Side-chain edits to a nanobody against a Paenibacillus transglycosylase

Target, a transglycosylase from Paenibacillus: MKVKCNSCKRDFRVENIRTEDMENGVERTLFSCPFCRREYTGFYTDDSIRSLQKKIQKAVAKLGNDNYDQKVLKKRIAKLQQKIKGEIDALKARMEPADSERRNSE

Starting nanobody, numbered sequentially along the chain: QVQLVESGGGLVRPGGSLRLSCAASGSNIMFYDLGWYRQAPGKQRELVARITWLLDTDYADSVKGRFTISRDNAKNAVYLQMNSLKPEDTAVYYCNAEDAIYPDFEYWGQGTQVTVSS

Predicted starting complex, target first:
Amino acid sequence: MKVKCNSCKRDFRVENIRTEDMENGVERTLFSCPFCRREYTGFYTDDSIRSLQKKIQKAVAKLGNDNYDQKVLKKRIAKLQQKIKGEIDALKARMEPADSERRNSE
Amino acid sequence: QVQLVESGGGLVRPGGSLRLSCAASGSNIMFYDLGWYRQAPGKQRELVARITWLLDTDYADSVKGRFTISRDNAKNAVYLQMNSLKPEDTAVYYCNAEDAIYPDFEYWGQGTQVTVSS
């Protein structure tokens, strides 16, 4: 909710998160500092990540339902969470290479 | 984007009970770890109770046995049942949501005042 802008050093609330379509089915989630208008990337998603989110949503909807083995279900959710986090990190690395100082992760 | 609105605060005598509610809108909270924090005048904000997206709970020692956190993902809400209230529980209570999947997104409500006074 509250973040400090790296550019103007003012604190602000992240309120207006928006999505930008990129190439190859990639979506960029971003927000702006309301004071200096600097943009910050929250994360990127692609079709694989969005498919994993749907699988996680279906599995989480079964929590607390006695018709499902809760230990097995939690183990599956943990595996899916680890996988989606890994794919998010890998996609961000592809979109934001470390060596490009004059560009965001282009 | 998640917006959180707390309600249920008020004035209550020692030994009384209150139930705080936090209504979420904008996104489905089932992907979020949820919590209640409180801040008394002149003190740091402190964790009161937390419930993960996997339904695991944790409580501050000072409230164990008296407070119960719960969530209702279908209603997009989180609750704090506060029993056996003490003057030391007087604070502004804040709802918090942390995204369990997408890193670094955290949301706070505006707070609800709880006052325990004889």
């Amino acid at each position: 909710m509250k973040v400090k802008c790296n550019s103007c050093k003012r604190d602000f609330r992240v309120e207006n998160i928006r999505t930008e379509d990129m190439e190859n089915g990639v979506e960029r989630t971003l927000f702006s500092c309301p004071f200096c208008r600097r943009e910050y990337t929250g994360f990127y998603t692609d079709d694989s990540i969005r498919s994993l989110q749907k699988k996680i949503q279906k599995a989480v909807a079964k929590l607390g339902n006695d018709n499902y083995d809760q230990k097995v279900l939690k183990k599956r959710i943990a595996k899916l969470q680890q996988k989606i986090k890994g794919e998010i990190d890998a996609l961000k690395a592809r979109m934001e290479p470390a060596d490009s100082e004059r560009r965001n992760s282009e | 984007q998640v917006q959180l609105v707390e309600s249920g605060g008020g004035l209550v005598r020692p030994g009384g009970s209150l139930r705080l509610s936090c209504a979420a809108s904008g996104s489905n909270i089932m992907f979020y770890d949820l919590g209640w924090y409180r801040q008394a005048p002149g003190k740091q904000r402190e964790l009161v109770a937390r419930i993960t997206w996997l339904l695991d709970t944790d409580y501050a020692d000072s409230v164990k046995g008296r407070f119960t956190i719960s969530r209702d993902n279908a209603k997009n809400a989180v609750y704090l049942q506060m029993n056996s209230l003490k003057p030391e529980d007087t604070a502004v209570y804040y709802c918090n949501a942390e995204d369990a999947i997408y890193p670094d997104f955290e949301y706070w409500g505006q707070g609800t005042q709880v006052t325990v006074s004889s």

All structures and binding effects described here were predicted by computation, not measured in a laboratory.

Step 1. The predicted effect of F105L, in the binder's CDR3, on binding was positive. The phenylalanine had rested against target I17 and F43. Leucine kept only F43, while neighbouring binder D104 gained a contact with target M1. A smaller hydrophobic side chain may have let the loop settle better. This variant became the template, the design on which further edits were made.

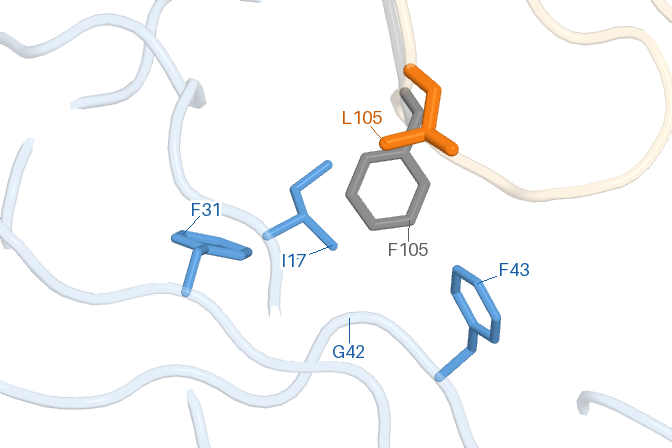
F105L beside target I17, G42 and F43, with the old side chain gray, the new one orange and target residues blue. These views use one predicted model apiece and draw its polar contacts as dashes; only those that persist from model to model count as bonds in the text.

Step 2. The M30N variant, edited in CDR1, was predicted to bind far more weakly than the template. Methionine had lain along Q57, V60 and A61 of a target helix, whereas the asparagine variant could not be placed reliably on the target. A short polar amide probably covered this largely nonpolar patch poorly. M30 stayed.

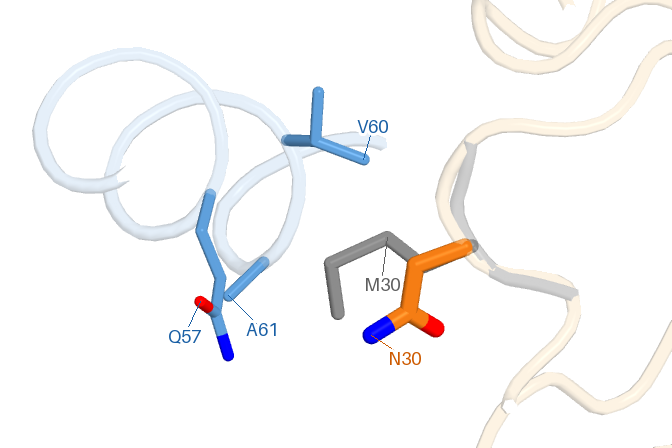
M30N laid onto the template's pose, with target Q57, V60 and A61.

Step 3. D56E, in CDR2, amounted to a large downgrade to modelled binding. The aspartate had formed a salt bridge with target K74, and with glutamate no dependable complex emerged. Since the charge was unchanged, the extra methylene may have spoiled the geometry of the pair. The edit was dropped.

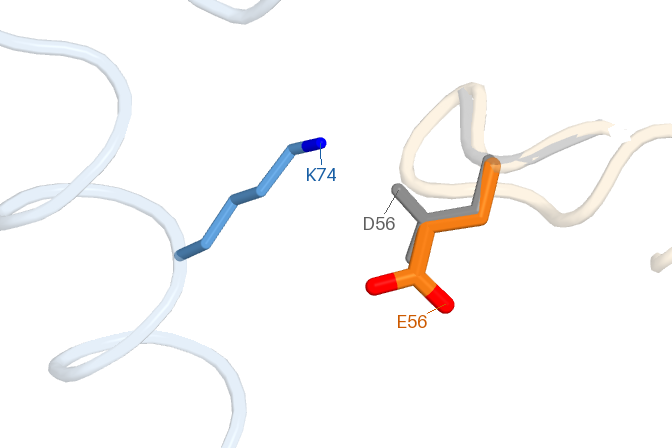
D56E superimposed on the template's pose, with target K74.

Step 4. With L55F, in CDR2, the modelled binder held the target far less firmly. Leucine had touched L63 in a target loop, but phenylalanine left the binding mode uncertain. Both are hydrophobic, so the size or shape of the ring was the likelier problem. The template kept L55.

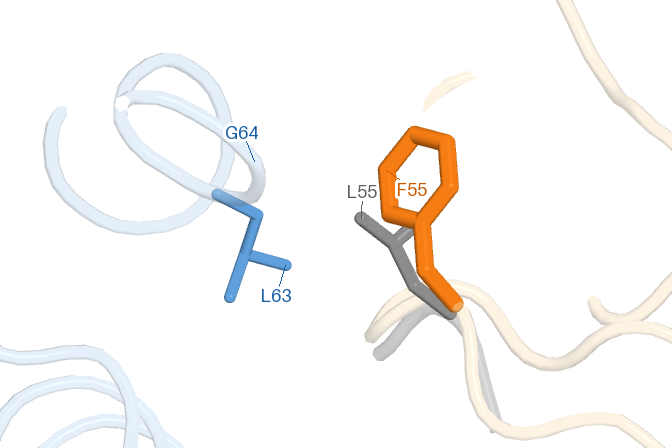
L55F laid onto the template's pose, near target L63 and G64.

Step 5. The computed effect of Y102W, in CDR3, on binding was strongly negative. Tyrosine had sat among target F43, T45, Q53 and I88 and hydrogen-bonded to Q53. The variant had no convincing placement, perhaps because tryptophan is bulkier and lacks the hydroxyl. Y102 was retained.

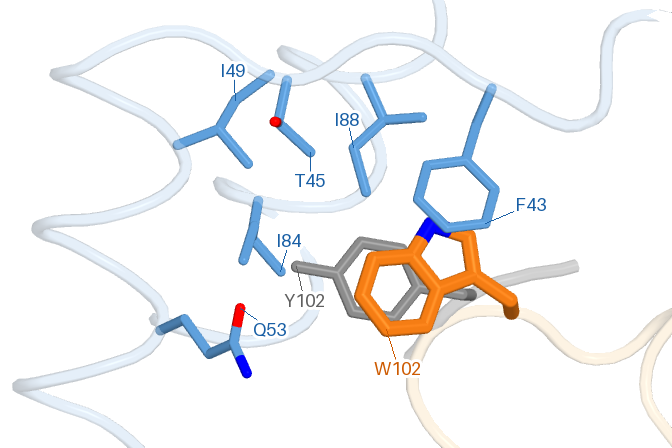
Y102W overlaid on the template's pose, among target F43, T45, Q53 and I88.

Step 6. The F31L variant, edited in CDR1, was predicted to bind more strongly than the template. Leucine preserved the phenylalanine's contacts with target I56 and Q57 and added V60, although binder A100 lost its backbone hydrogen bond to target Q81. The branched side chain may have fitted the helix surface better than a flat ring. F31L joined F105L in the template.

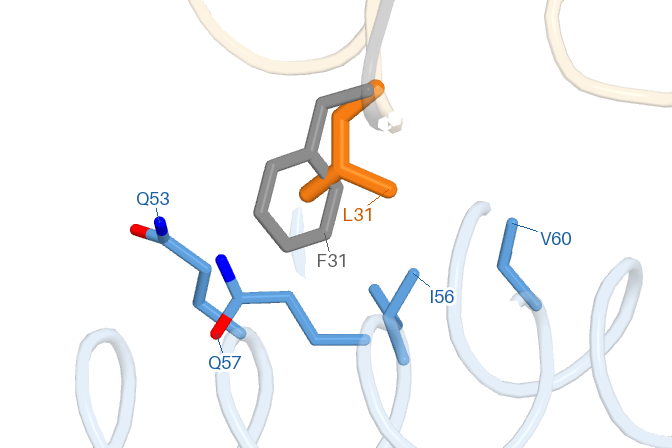
F31L with target Q53, I56, Q57 and V60.

Step 7. L105E counted as a large downgrade to predicted binding. Leucine had leaned on target F43, while glutamate yielded no trustworthy arrangement of the two proteins. Moving a carboxylate out of water and against a nonpolar ring is costly, which plausibly explained the loss. The edit was discarded.

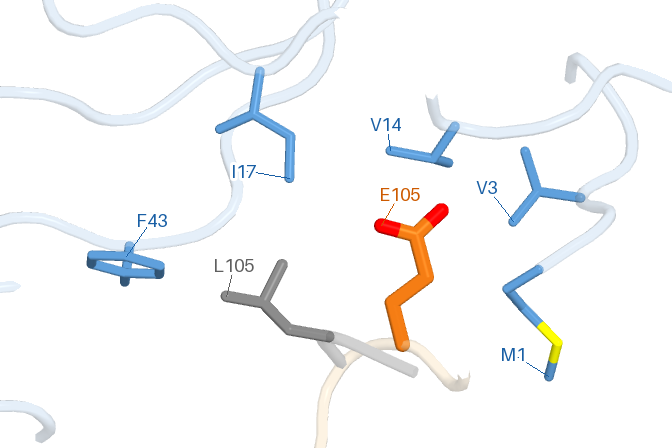
L105E laid onto the template's pose, with target M1, I17 and F43.

Step 8. With Y102K, the binder was predicted to hold the target far less firmly. Tyrosine had contacted target F43, T45 and I88 and hydrogen-bonded to Q53, and the lysine variant found no clear placement. A flexible, charged chain presumably could not replace a ring in such hydrophobic surroundings. The template was unchanged.

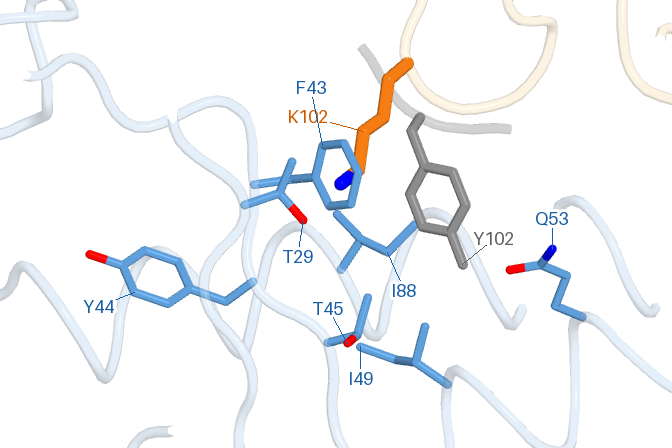
Y102K superimposed on the template's pose, among target F43, T45, Q53 and I88.

Step 9. The modelled effect of W53E, in CDR2, on binding was strongly negative. Tryptophan had spanned target I56, V60, I77 and Q81, a mostly hydrophobic helical surface. Glutamate gave no reliable complex, probably because it removed much of that packing and introduced a charge. It was not carried forward.

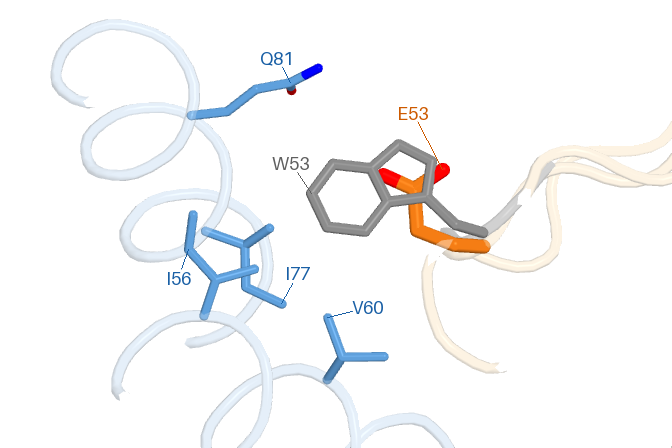
W53E overlaid on the template's pose, with target I56, V60, I77 and Q81.

Step 10. The L105Q variant was expected to bind much more weakly than the template. Where leucine had met target F43, glutamine left the binder's position unresolved. Glutamine is neutral, so polarity even without charge seemed unwelcome here. L105 stayed.

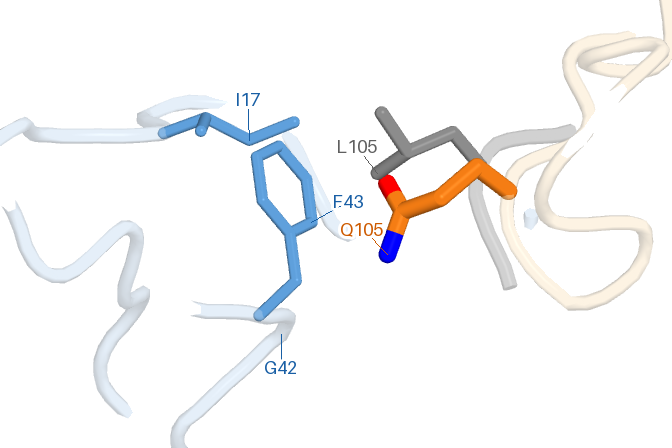
L105Q laid onto the template's pose, beside target I17, G42 and F43.

Step 11. D104G, in CDR3, came out as a neutral edit for predicted binding. In this template the aspartate had no consistent target contact, and glycine only grazed target M1 and V14. The side chain apparently contributed little. With no clear gain, the template kept D104.

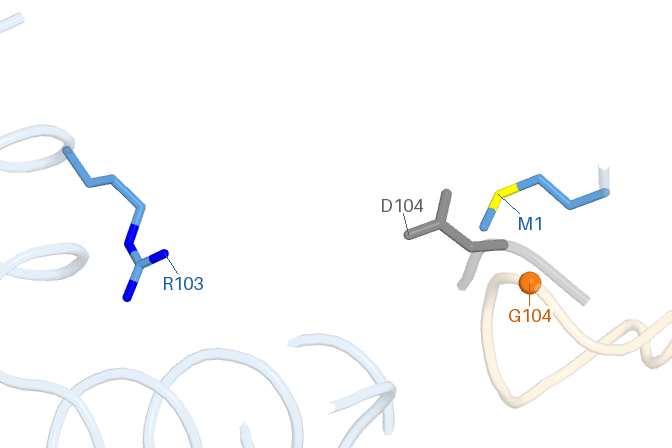
D104G with target M1 and R103.

Step 12. With L55I, the modelled binder held the target less firmly. Leucine had reached target L63, but isoleucine made no lasting contact. The two are isomers, and branching closer to the backbone may have drawn the side chain away from its partner. The edit was set aside.

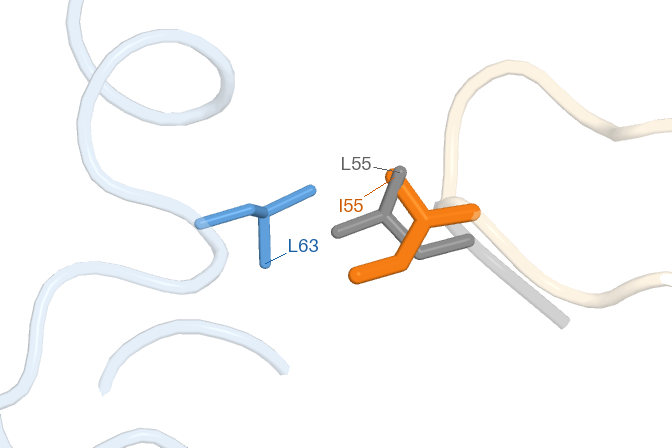
L55I near target L63.

Step 13. The predicted effect of M30S on binding was negative. Methionine had pressed against target Q57 and V60, which serine merely brushed, probably for lack of reach. The contacts did not explain why serine cost less than asparagine had on the earlier template. M30 was kept.

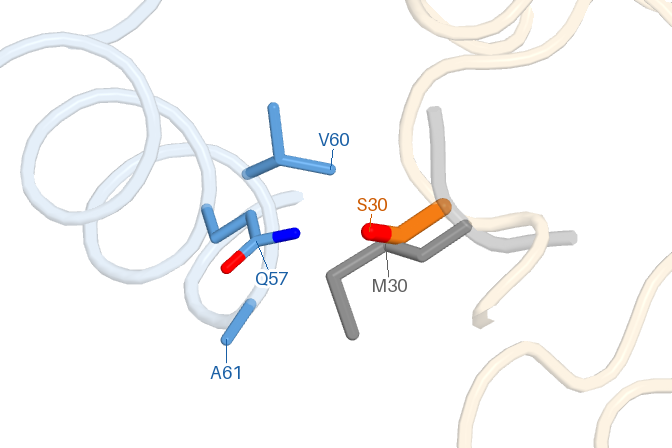
M30S with target Q57, V60 and A61.

Step 14. The L105H variant showed far weaker computed binding than the template. Leucine's contact with target F43 gave way to an ill-defined complex. The starting phenylalanine had been accommodated here, so histidine's polarity was a likelier cause than its ring. The template stood.

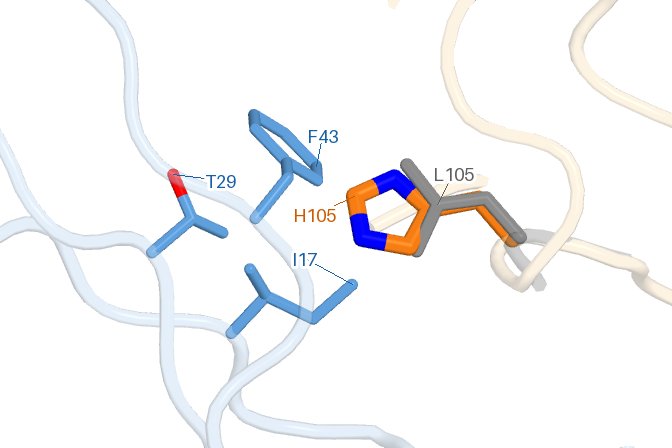
L105H superimposed on the template's pose, with target I17, T29 and F43.

Step 15. L105A was a large downgrade to modelled binding. Unlike leucine, which had lain against target F43, alanine kept no regular contact with the target. Being nonpolar was apparently insufficient without the length to reach that ring. Leucine remained in place.

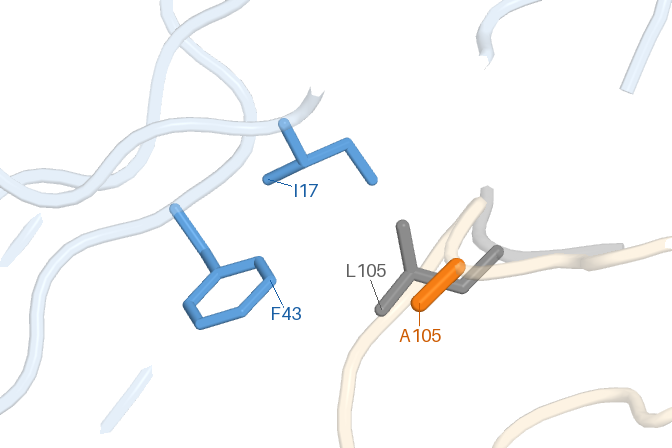
L105A beside target I17 and F43.

Step 16. With L55N, the binder was expected to hold the target much less firmly. Leucine had made a hydrophobic contact with target L63, and the asparagine variant could not be positioned with confidence. Asparagine branches at the same point as leucine, which suggested that nonpolar character mattered as well as shape. L55 stayed.

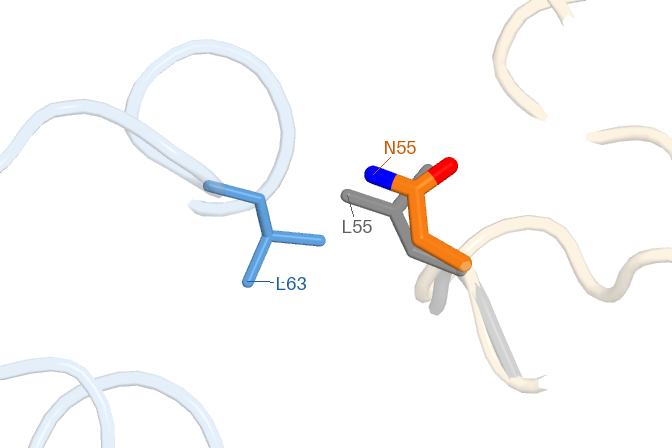
L55N laid onto the template's pose, near target L63.

Step 17. The computed effect of W53F on binding was positive. Phenylalanine gave up the tryptophan's contact with target I56 but kept V60, I77 and Q81. Meanwhile, binder A100 regained its backbone hydrogen bond to target Q81, and binder Y102 picked up target I49. The smaller ring may have preserved the hydrophobic cover while giving CDR3 room to settle. The edit entered the template.

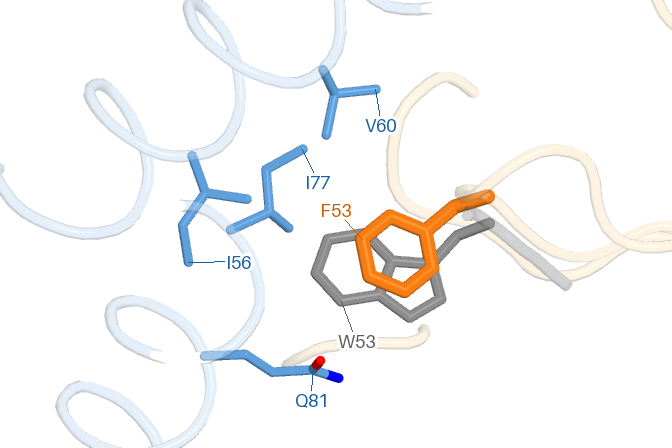
W53F with target I56, V60, I77 and Q81.

The best design overall combined F31L, W53F and F105L. Its predicted binding was far better than that of the starting nanobody, and its interface was modelled with moderate confidence.

Final nanobody: QVQLVESGGGLVRPGGSLRLSCAASGSNIMLYDLGWYRQAPGKQRELVARITFLLDTDYADSVKGRFTISRDNAKNAVYLQMNSLKPEDTAVYYCNAEDAIYPDLEYWGQGTQVTVSS

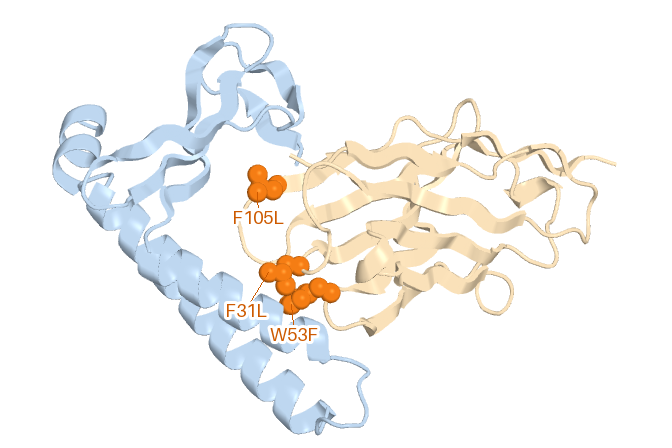
The whole final complex, with the target pale blue, the binder pale orange and the side chains from F31L, W53F and F105L as orange spheres.

On the target's helical surface, the predictions favored hydrophobic side chains of well-matched size. Binder M30 and L31 together covered target I56, Q57, V60 and A61, with long methionine preferred to short polar residues and leucine to phenylalanine. Binder position 53, facing target V60, I77 and Q81, did best with phenylalanine. Binder D56 paired with target K74 and was preferred to the longer glutamate. Leucine was also favored at binder position 55, although its contact with target L63 was not evident in the final model.

Around target F43, the predictions favored leucine at binder position 105 and tyrosine at 102, where it combined broad packing with a hydrogen bond to target Q53. Binder Q1, L54, A100, I101, P103 and E106 also touched the target but were never varied, and position 104 tolerated glycine. The predictions disfavored the polar or charged replacements tried at binder positions 30, 53, 55, 102 and 105, added bulk at 55 and 102, isoleucine at 55, and a side chain as short as alanine at 105. Every predicted gain came from exchanging a large aromatic residue for a somewhat smaller one that was still hydrophobic and still reached the target.